# Shaping a nanobody against ribosomal protein eS24

The target is small ribosomal subunit protein eS24 from the TACK group of archaea, or possibly one domain of it. Its site joins a basic loop and neighbouring strands to a stretch of helix and loop later in the chain.

Target sequence: MEEAIEVVSKVSRKSIPRREYEIKVKHAGRGIPSRAELRKMLIPNLRENPDTTVIVKILGETGLQESKVIVHAYDDRGVMELFEPGHVLRKNFQIEEKEGEEGDKG

Starting nanobody: QVQLVESGGGLVQPGGSLRLSCAASGFTVYDYSMYWVRQAPGKGPEWLSHMFGDSDETKYTDSVKGRFTISRDNAKNTLYLQMNSLKPDDTAVYYCVAENPDYPEEVYWGQGTQVTVSS

Computed backbone of the complex, before any changes:
């Protein structure tokens, strides 16, 4: 269904080659969306490449029916894999211990 | 004041080894994400390796994976890059870079050290 999405900030770093988004997602009457749901909802809206974009954090606020979502987007998968910790990559892409190989799903 | 000072560069033959050091002051190296970056003449910067802050996790770009090893000595507040099996294509200025993971605007670069791999 329709969630309200507000991009609170977008930062393109010069020194670190990624774009960082802070996004507010209102999900009234529902629990916090899963990472998979957020990826489907947010990444096309940001016009970013899902194969090189990760949801880093999902933060709920007590007493509000909204979540803060931190997103990192890259131009290159190898760069993304260098900058992001393994657990973030696994949560976004379900990558097993075969890092550096062409994965099943990106 | 945050400072990063690289050393250990020099001239080496193909197949040789060098160890770069990055002495840090003004912060604790364990707390920051630490990187090695190189820049060859006429090329953009190439990010080579990452030692994650508050962690021992490391990552490498494909071009150096298996040949280069990033490490950290917290007692000396120093980051290292062990470079083995050096090739002419590894010729570049090598920079140490520090990032506070909680404050991405705090990114610091050293002045760099030259590595030249040539017969």
């Amino acid at each position: 269904m329709e969630e309200a999405i507000e991009v609170v900030s977008k930062v393109s770093r010069k020194s670190i080659p990624r774009r960082e988004y802070e996004i507010k997602v209102k999900h009234a009457g529902r629990g916090i969306p899963s990472r998979a749901e957020l990826r489907k909802m947010l990444i096309p809206n940001l016009r970013e490449n899902p194969d090189t974009t990760v949801i880093v954090k999902i933060l709920g606020e007590t007493g509000l029916q909204e979540s803060k979502v931190i997103v990192h987007a890259y131009d290159d998968r190898g760069v993304m894999e260098l900058f992001e910790p393994g657990h973030v990559l696994r949560k976004n892409f379900q990558i097993e211990e075969k890092e550096g190989e062409e994965g099943d799903k990106g | 004041q945050v400072q990063l000072v690289e050393s250990g560069g020099g001239l080496v033959q193909p197949g040789g080894s060098l160890r770069l050091s990055c002495a840090a002051s003004g912060f604790t190296v364990y707390d920051y994400s630490m990187y090695w970056v190189r820049q060859a003449p006429g090329k953009g910067p190439e990010w080579l390796s990452h030692m994650f802050g508050d962690s021992d996790e490391t990552k490498y770009t494909d071009s150096v994976k298996g040949r280069f090893t990033i490490s950290r000595d917290n007692a000396k507040n120093t980051l290292y890059l062990q470079m083995n099996s050096l090739k002419p294509d590894d010729t570049a200025v090598y920079y140490c870079v520090a990032e506070n993971p909680d404050y991405p605007e705090e990114v610091y670069w050293g002045q760099g050290t030259q590595v030249t791999v040539s017969s």

All structures and binding effects described here are computed, and none is measured. Residues are numbered sequentially along each chain, without an antibody numbering scheme. Substitutions are always in the binder, and each mutant is compared with the parent sequence, the best design up to that point.

## CDR2 and CDR3 across the site

What happens with Asp54 to Gly, Tyr103 to Ser and Pro104 to Ala?

Prediction: Binding is essentially unchanged in the model, and the parent sequence stays. Positions 54 and 103 have no lasting target contact before or after. Ala104 replaces proline's packing against target Arg13 with a backbone hydrogen bond, and binder Lys59 gains a bond to the backbone of target Glu81.

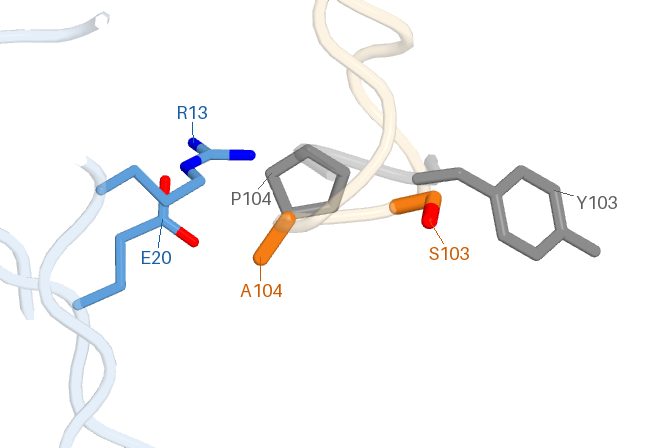
Pro104 to Ala and Tyr103 to Ser near target Arg13 and Glu20, with old side chains gray, new ones orange and target residues blue. Dashes in these pictures mark polar contacts in a single prediction; the discussion ignores those that don't recur across predictions.

How does a mutant with Lys59 to Arg and Glu105 to Asp fare?

Prediction: Predicted affinity is lower. Arg59 still rests against target Leu82 and hydrogen-bonds to the backbones of Glu81 and Glu84, while Asp105 forms a salt bridge with target Arg13. Binder Glu57, however, loses its packing against target Pro85, which may outweigh these gains.

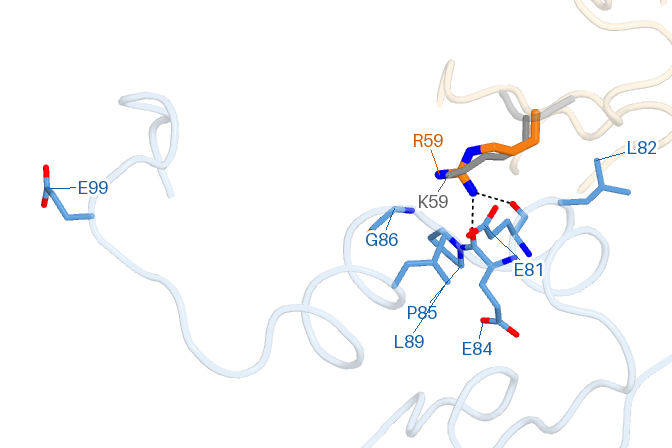
Lys59 to Arg beside target Glu81, Leu82, Glu84 and Pro85.

What follows from Glu99 to Trp, Pro104 to Val and Val107 to Lys?

Prediction: This mutant comes out far behind in the prediction, with no reliable placement on the target. Tryptophan cannot reproduce Glu99's salt bridge to target Arg18, and lysine brings positive charge to the basic loop, where Val107 touches target Ser15 and Ile16. Either could contribute.

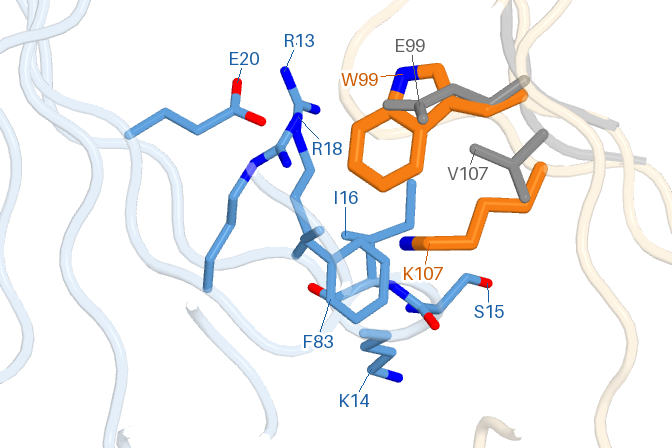
Val107 to Lys and Glu99 to Trp, laid onto the parent's pose, near target Arg13, Ser15, Ile16 and Arg18.

What is the effect of Glu57 to Asp, Glu99 to Trp and Glu105 to Lys?

Prediction: The combination is predicted to diminish binding sharply. Its pose is uncertain, so only the old contacts offer clues: the acid paired with target Arg18 disappears, the side chain reaching target Pro85 and Gly86 shortens, and a positive charge appears near target Arg13.

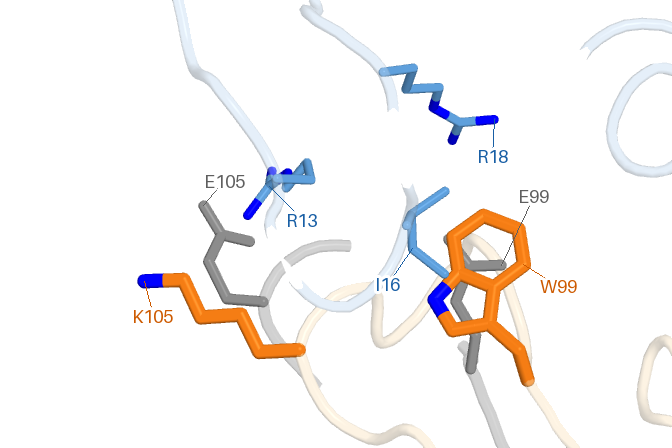
Glu99 to Trp and Glu105 to Lys with target Arg13, Ile16 and Arg18.

How do Glu57 to Ile and Glu105 to Ile affect the interface?

Prediction: The modelled interface deteriorates. Glu57 lies against target Pro85 and hydrogen-bonds to the Gly86 backbone, whereas Ile57 does neither. Ile105 now packs against target Arg13, and binder Lys59 bonds to the backbones of target Glu81 and Glu84, apparently without making up the loss.

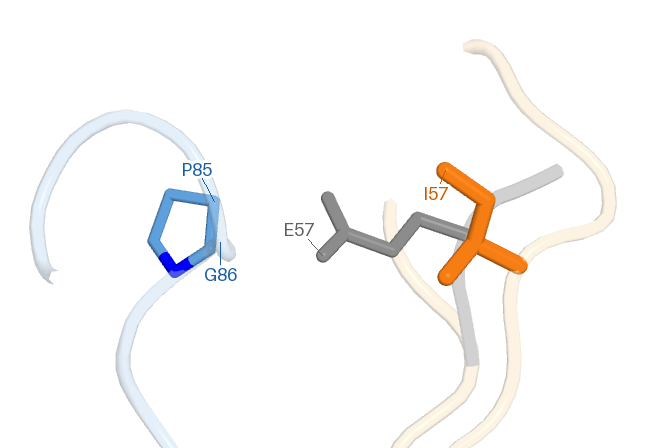
Glu57 to Ile next to target Pro85 and Gly86.

What about Glu57 to Asp, Glu99 to Pro and Pro104 to Phe?

Prediction: Predicted affinity is far lower, and no dependable pose emerges. The acid facing target Arg18 is again missing, and adding one proline while removing another may reshape CDR3. These effects cannot be separated from the shortening at position 57.

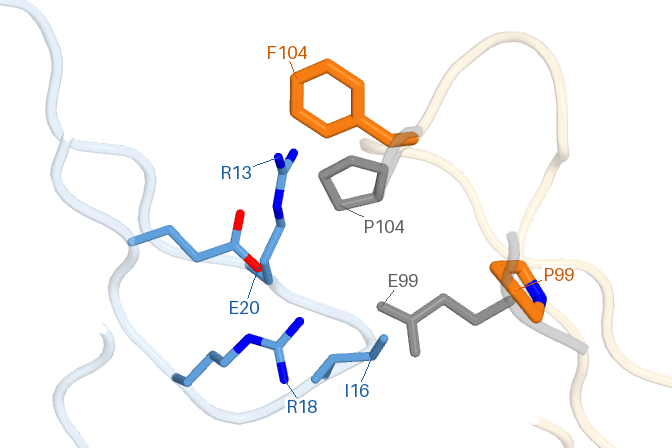
Pro104 to Phe and Glu99 to Pro, laid onto the parent's pose, near target Arg13, Ile16, Arg18 and Glu20.

Where do Glu99 to Asn and Pro104 to Leu leave the binder?

Prediction: It comes out behind in the prediction. Neutral Asn99 keeps the contact with target Ile16 but loses the salt bridge to Arg18, suggesting that charge matters here. Leu104 also gives up proline's packing, merely grazing target Arg13, Arg18 and Glu20.

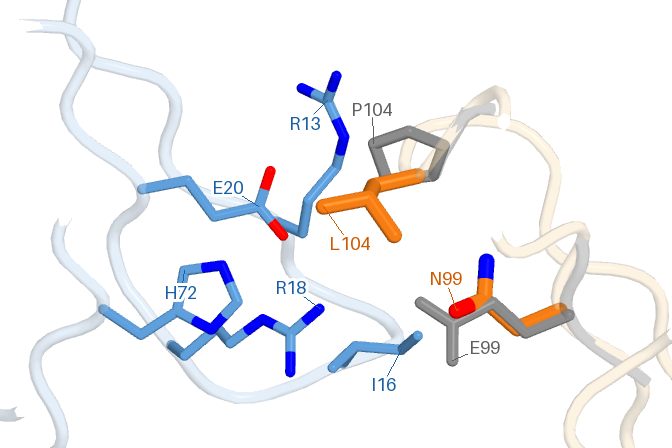
Pro104 to Leu and Glu99 to Asn among target Arg13, Ile16, Arg18 and Glu20.

## Around the target's Arg13 loop

What results from Pro104 to Ala, Glu106 to Asp and Val107 to Asp?

Prediction: Predicted affinity is higher, and this mutant becomes the parent sequence. Unlike the unengaged Glu106, Asp106 touches target Lys14 and hydrogen-bonds to Ser15. Asp107 exchanges valine's contact with target Ile16 for a salt bridge to Arg13, which also gains a bond from the backbone of binder Asn100. Ala104 makes no lasting contact. Short acids plausibly suit this basic, polar loop, although no substitution is tested alone.

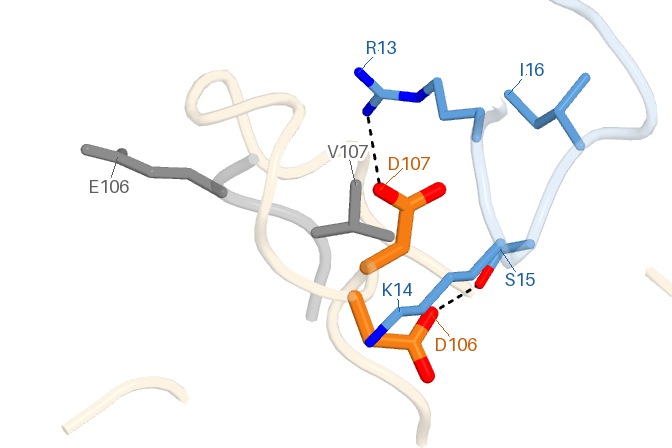
Val107 to Asp and Glu106 to Asp along target Arg13, Lys14, Ser15 and Ile16.

How does the binder respond to Tyr35 to Ala, Glu99 to Leu and Tyr103 to Phe?

Prediction: The modelled interface deteriorates greatly. Ala35 retains target Phe83 but loses Ile16. Tyr103, which in this parent lies against target Val11 and Glu20, keeps only Glu20 as phenylalanine. Leu99 packs against target Ile16 and Phe83, yet removing an acid near the target's arginines may be costly, even though Glu99 only brushes them here.

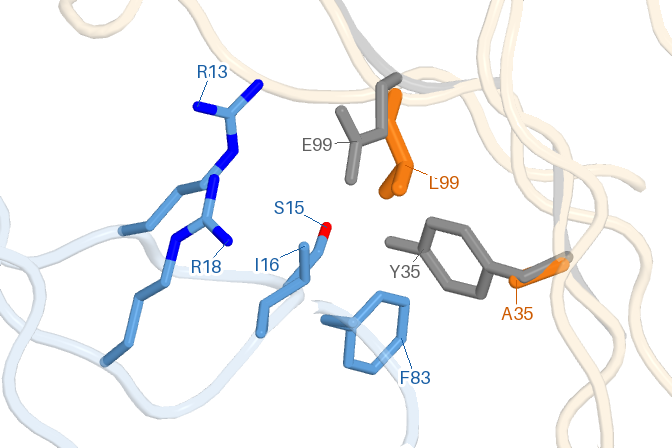
Glu99 to Leu and Tyr35 to Ala near target Arg13, Ile16, Arg18 and Phe83.

What do Glu99 to Ser and Asp107 to Arg do together?

Prediction: They are predicted to diminish binding severely, leaving no trustworthy pose. Two acids vanish from beside the basic loop, and the salt-bridge partner of target Arg13 becomes a residue likely to repel it.

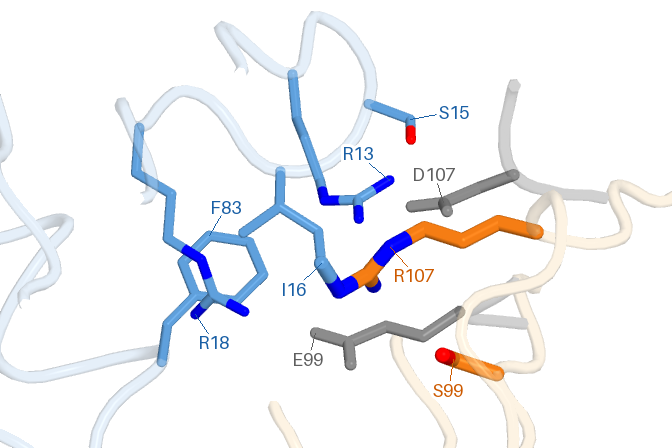
Asp107 to Arg and Glu99 to Ser with target Arg13, Ser15, Ile16 and Arg18.

How does a mutant carrying Tyr35 to Val, Phe52 to Leu, Tyr103 to Ile and Asp107 to Met compare?

Prediction: It falls far behind in the prediction and cannot be placed with confidence. Three aromatic side chains at the interface change at once, but methionine's inability to form a salt bridge with target Arg13 is one plausible cause.

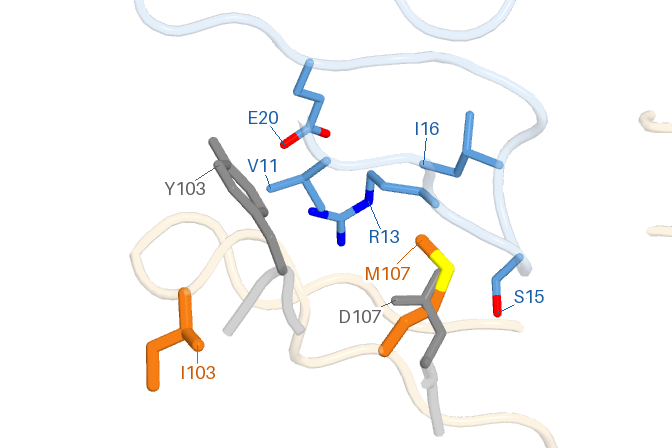
Asp107 to Met and Tyr103 to Ile near target Val11, Arg13, Ser15 and Glu20.

What comes of His50 to Met, Glu99 to Asp, Asp106 to Glu and Asp107 to Thr?

Prediction: Predicted affinity is much lower. Met50 keeps target Phe83 but loses histidine's packing and hydrogen bond with Leu82. Glu106 disengages, Thr107 touches only target Ser15, and binder Trp109 loses its hold on that serine. Asp99 forms a salt bridge with target Arg13 and bonds to Ser15, seemingly too little to compensate.

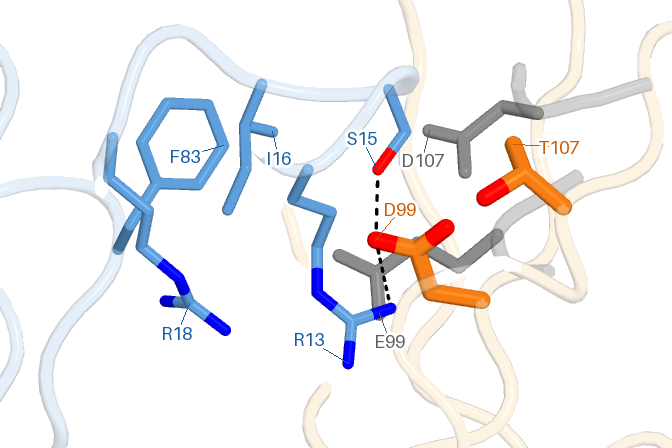
Glu99 to Asp and Asp107 to Thr beside target Arg13, Ser15, Ile16 and Arg18.

What happens with Ser33 to Asp, Asp54 to Gly, Asp106 to Glu and Asp107 to Ile?

Prediction: The modelled interface deteriorates markedly. Positions 33 and 54 stay out of steady contact, which points toward CDR3. Glu106 again loses target Lys14 and Ser15, suggesting that length matters even when charge is preserved. Ile107 touches target Ile16, but the salt bridge and binder Asn100's bond to target Arg13 both disappear.

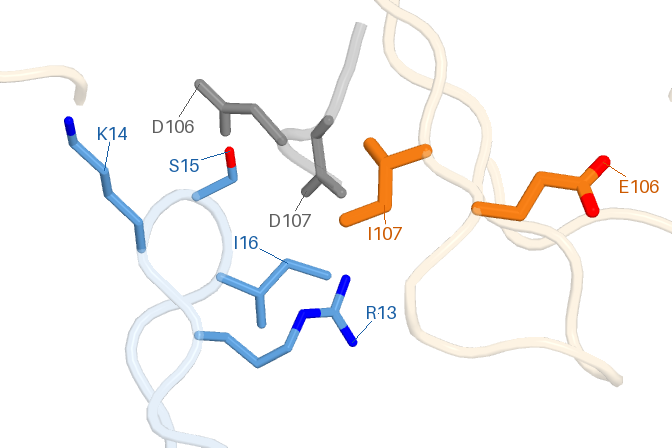
Asp107 to Ile and Asp106 to Glu along target Arg13, Lys14, Ser15 and Ile16.

What is the result of Tyr103 to Glu with Asp107 to Gln?

Prediction: The pair comes out far behind in the prediction, and the binder shifts on the target. Glu103 loses tyrosine's contacts with target Val11 and Glu20. Gln107 hydrogen-bonds to target Ser15 but has no charge to offer Arg13, which may help explain the movement.

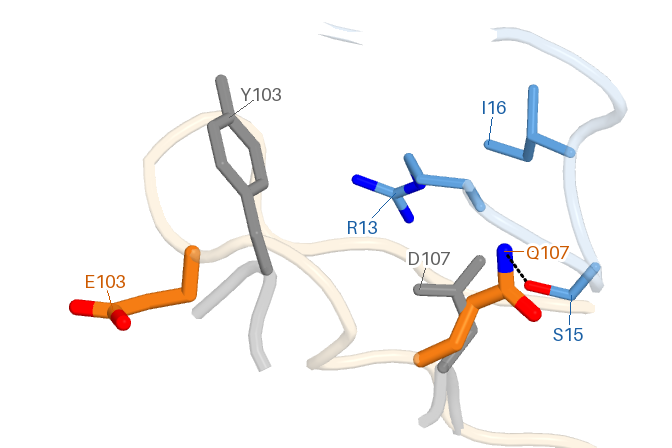
Asp107 to Gln and Tyr103 to Glu near target Arg13, Ser15 and Ile16, with the old binder laid onto the new pose.

## The target's Pro85 patch and Val11 strand

How do Tyr35 to Val, Phe52 to Val, Asp54 to Gly and Tyr103 to Ser perform?

Prediction: Together they are predicted to boost binding, and all four enter the parent sequence. Val35 keeps only target Phe83 and Val52 only target Pro85. Ser103 trades tyrosine's packing for a backbone hydrogen bond to target Arg13, while Gly54 stays unengaged. Binder His50 gains a bond to the target Phe83 backbone, and binder Trp47 and Ala104 reach target Ile16 and Val11, respectively. Smaller side chains may let their neighbours settle better, despite a few lost contacts.

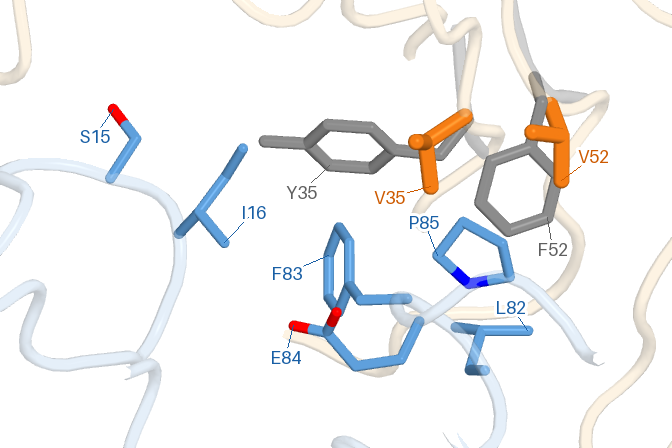
Phe52 to Val and Tyr35 to Val near target Ile16, Phe83, Glu84 and Pro85.

What follows from Val52 to Ile and Ala104 to Thr?

Prediction: The modelled interface improves, and both substitutions carry forward. Ile52 stays against target Pro85, now joined by binder Lys59, and binder Asp106 regains target Lys14. Thr104 only skims target Val11, giving up alanine's packing and its backbone bond to Lys14. These mixed contacts do not clearly explain the gain.

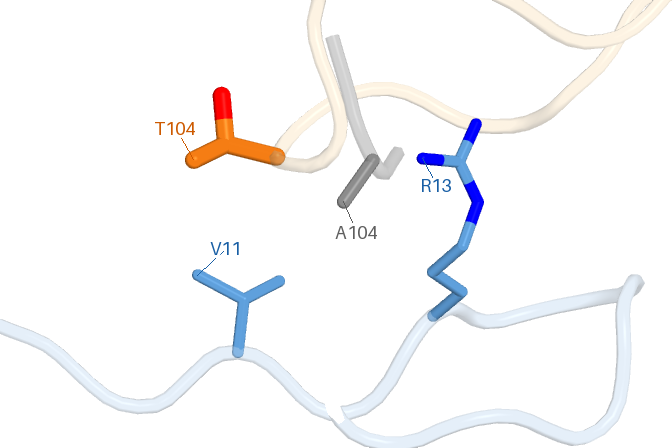
Ala104 to Thr beside target Val11 and Arg13.

Where do Glu57 to Val and Ser103 to Thr leave the design?

Prediction: Predicted affinity is lower, so the parent sequence stays. Val57 leaves target Pro85 and Gly86 for Glu102 in the target's tail, and binder Lys59 also loses Pro85. Thr103 moves from target Arg13 to Val11. A new salt bridge from binder Lys65 to target Glu101 appears insufficient to offset the losses.

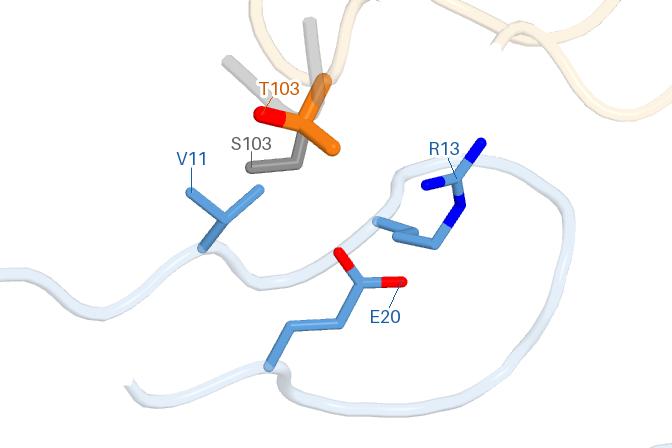
Ser103 to Thr near target Val11, Arg13 and Glu20.

## The whole interface

The best design is the mutant that introduces Val52 to Ile and Ala104 to Thr. It comes out far ahead of the start in the prediction, with a confidently modelled interface, and differs from it by Val35, Ile52, Gly54, Ser103, Thr104, Asp106 and Asp107.

Final sequence: QVQLVESGGGLVQPGGSLRLSCAASGFTVYDYSMVWVRQAPGKGPEWLSHMIGGSDETKYTDSVKGRFTISRDNAKNTLYLQMNSLKPDDTAVYYCVAENPDSTEDDYWGQGTQVTVSS

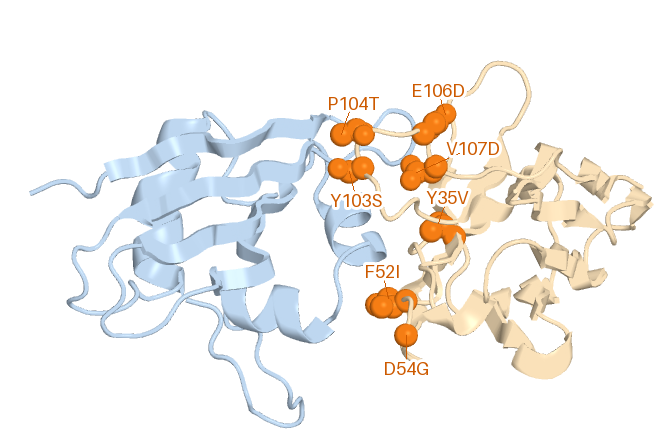
The final complex, with the target pale blue, the binder pale orange and side chains that differ from the start as orange spheres.

At the target's basic loop, the predictions favor well-placed CDR3 acids: binder Glu99 for target Arg13 and Arg18, binder Asp107 for target Arg13, and short binder Asp106 for target Lys14 and Ser15. The binder's framework residues Trp47 and Trp109 add packing along this loop.

Across target Glu81 to Gly86, they favor binder His50, Glu57 and Lys59, which combine packing with hydrogen bonds to the target backbone. Modest hydrophobic side chains at binder positions 35 and 52 suffice for target Phe83 and Pro85, and small residues are accommodated at binder positions 103 and 104.

Although the evidence comes from combined substitutions, the predictions argue against removing the acids at binder positions 99 and 107, lengthening Asp106, making position 57 hydrophobic or adding positive charge to CDR3.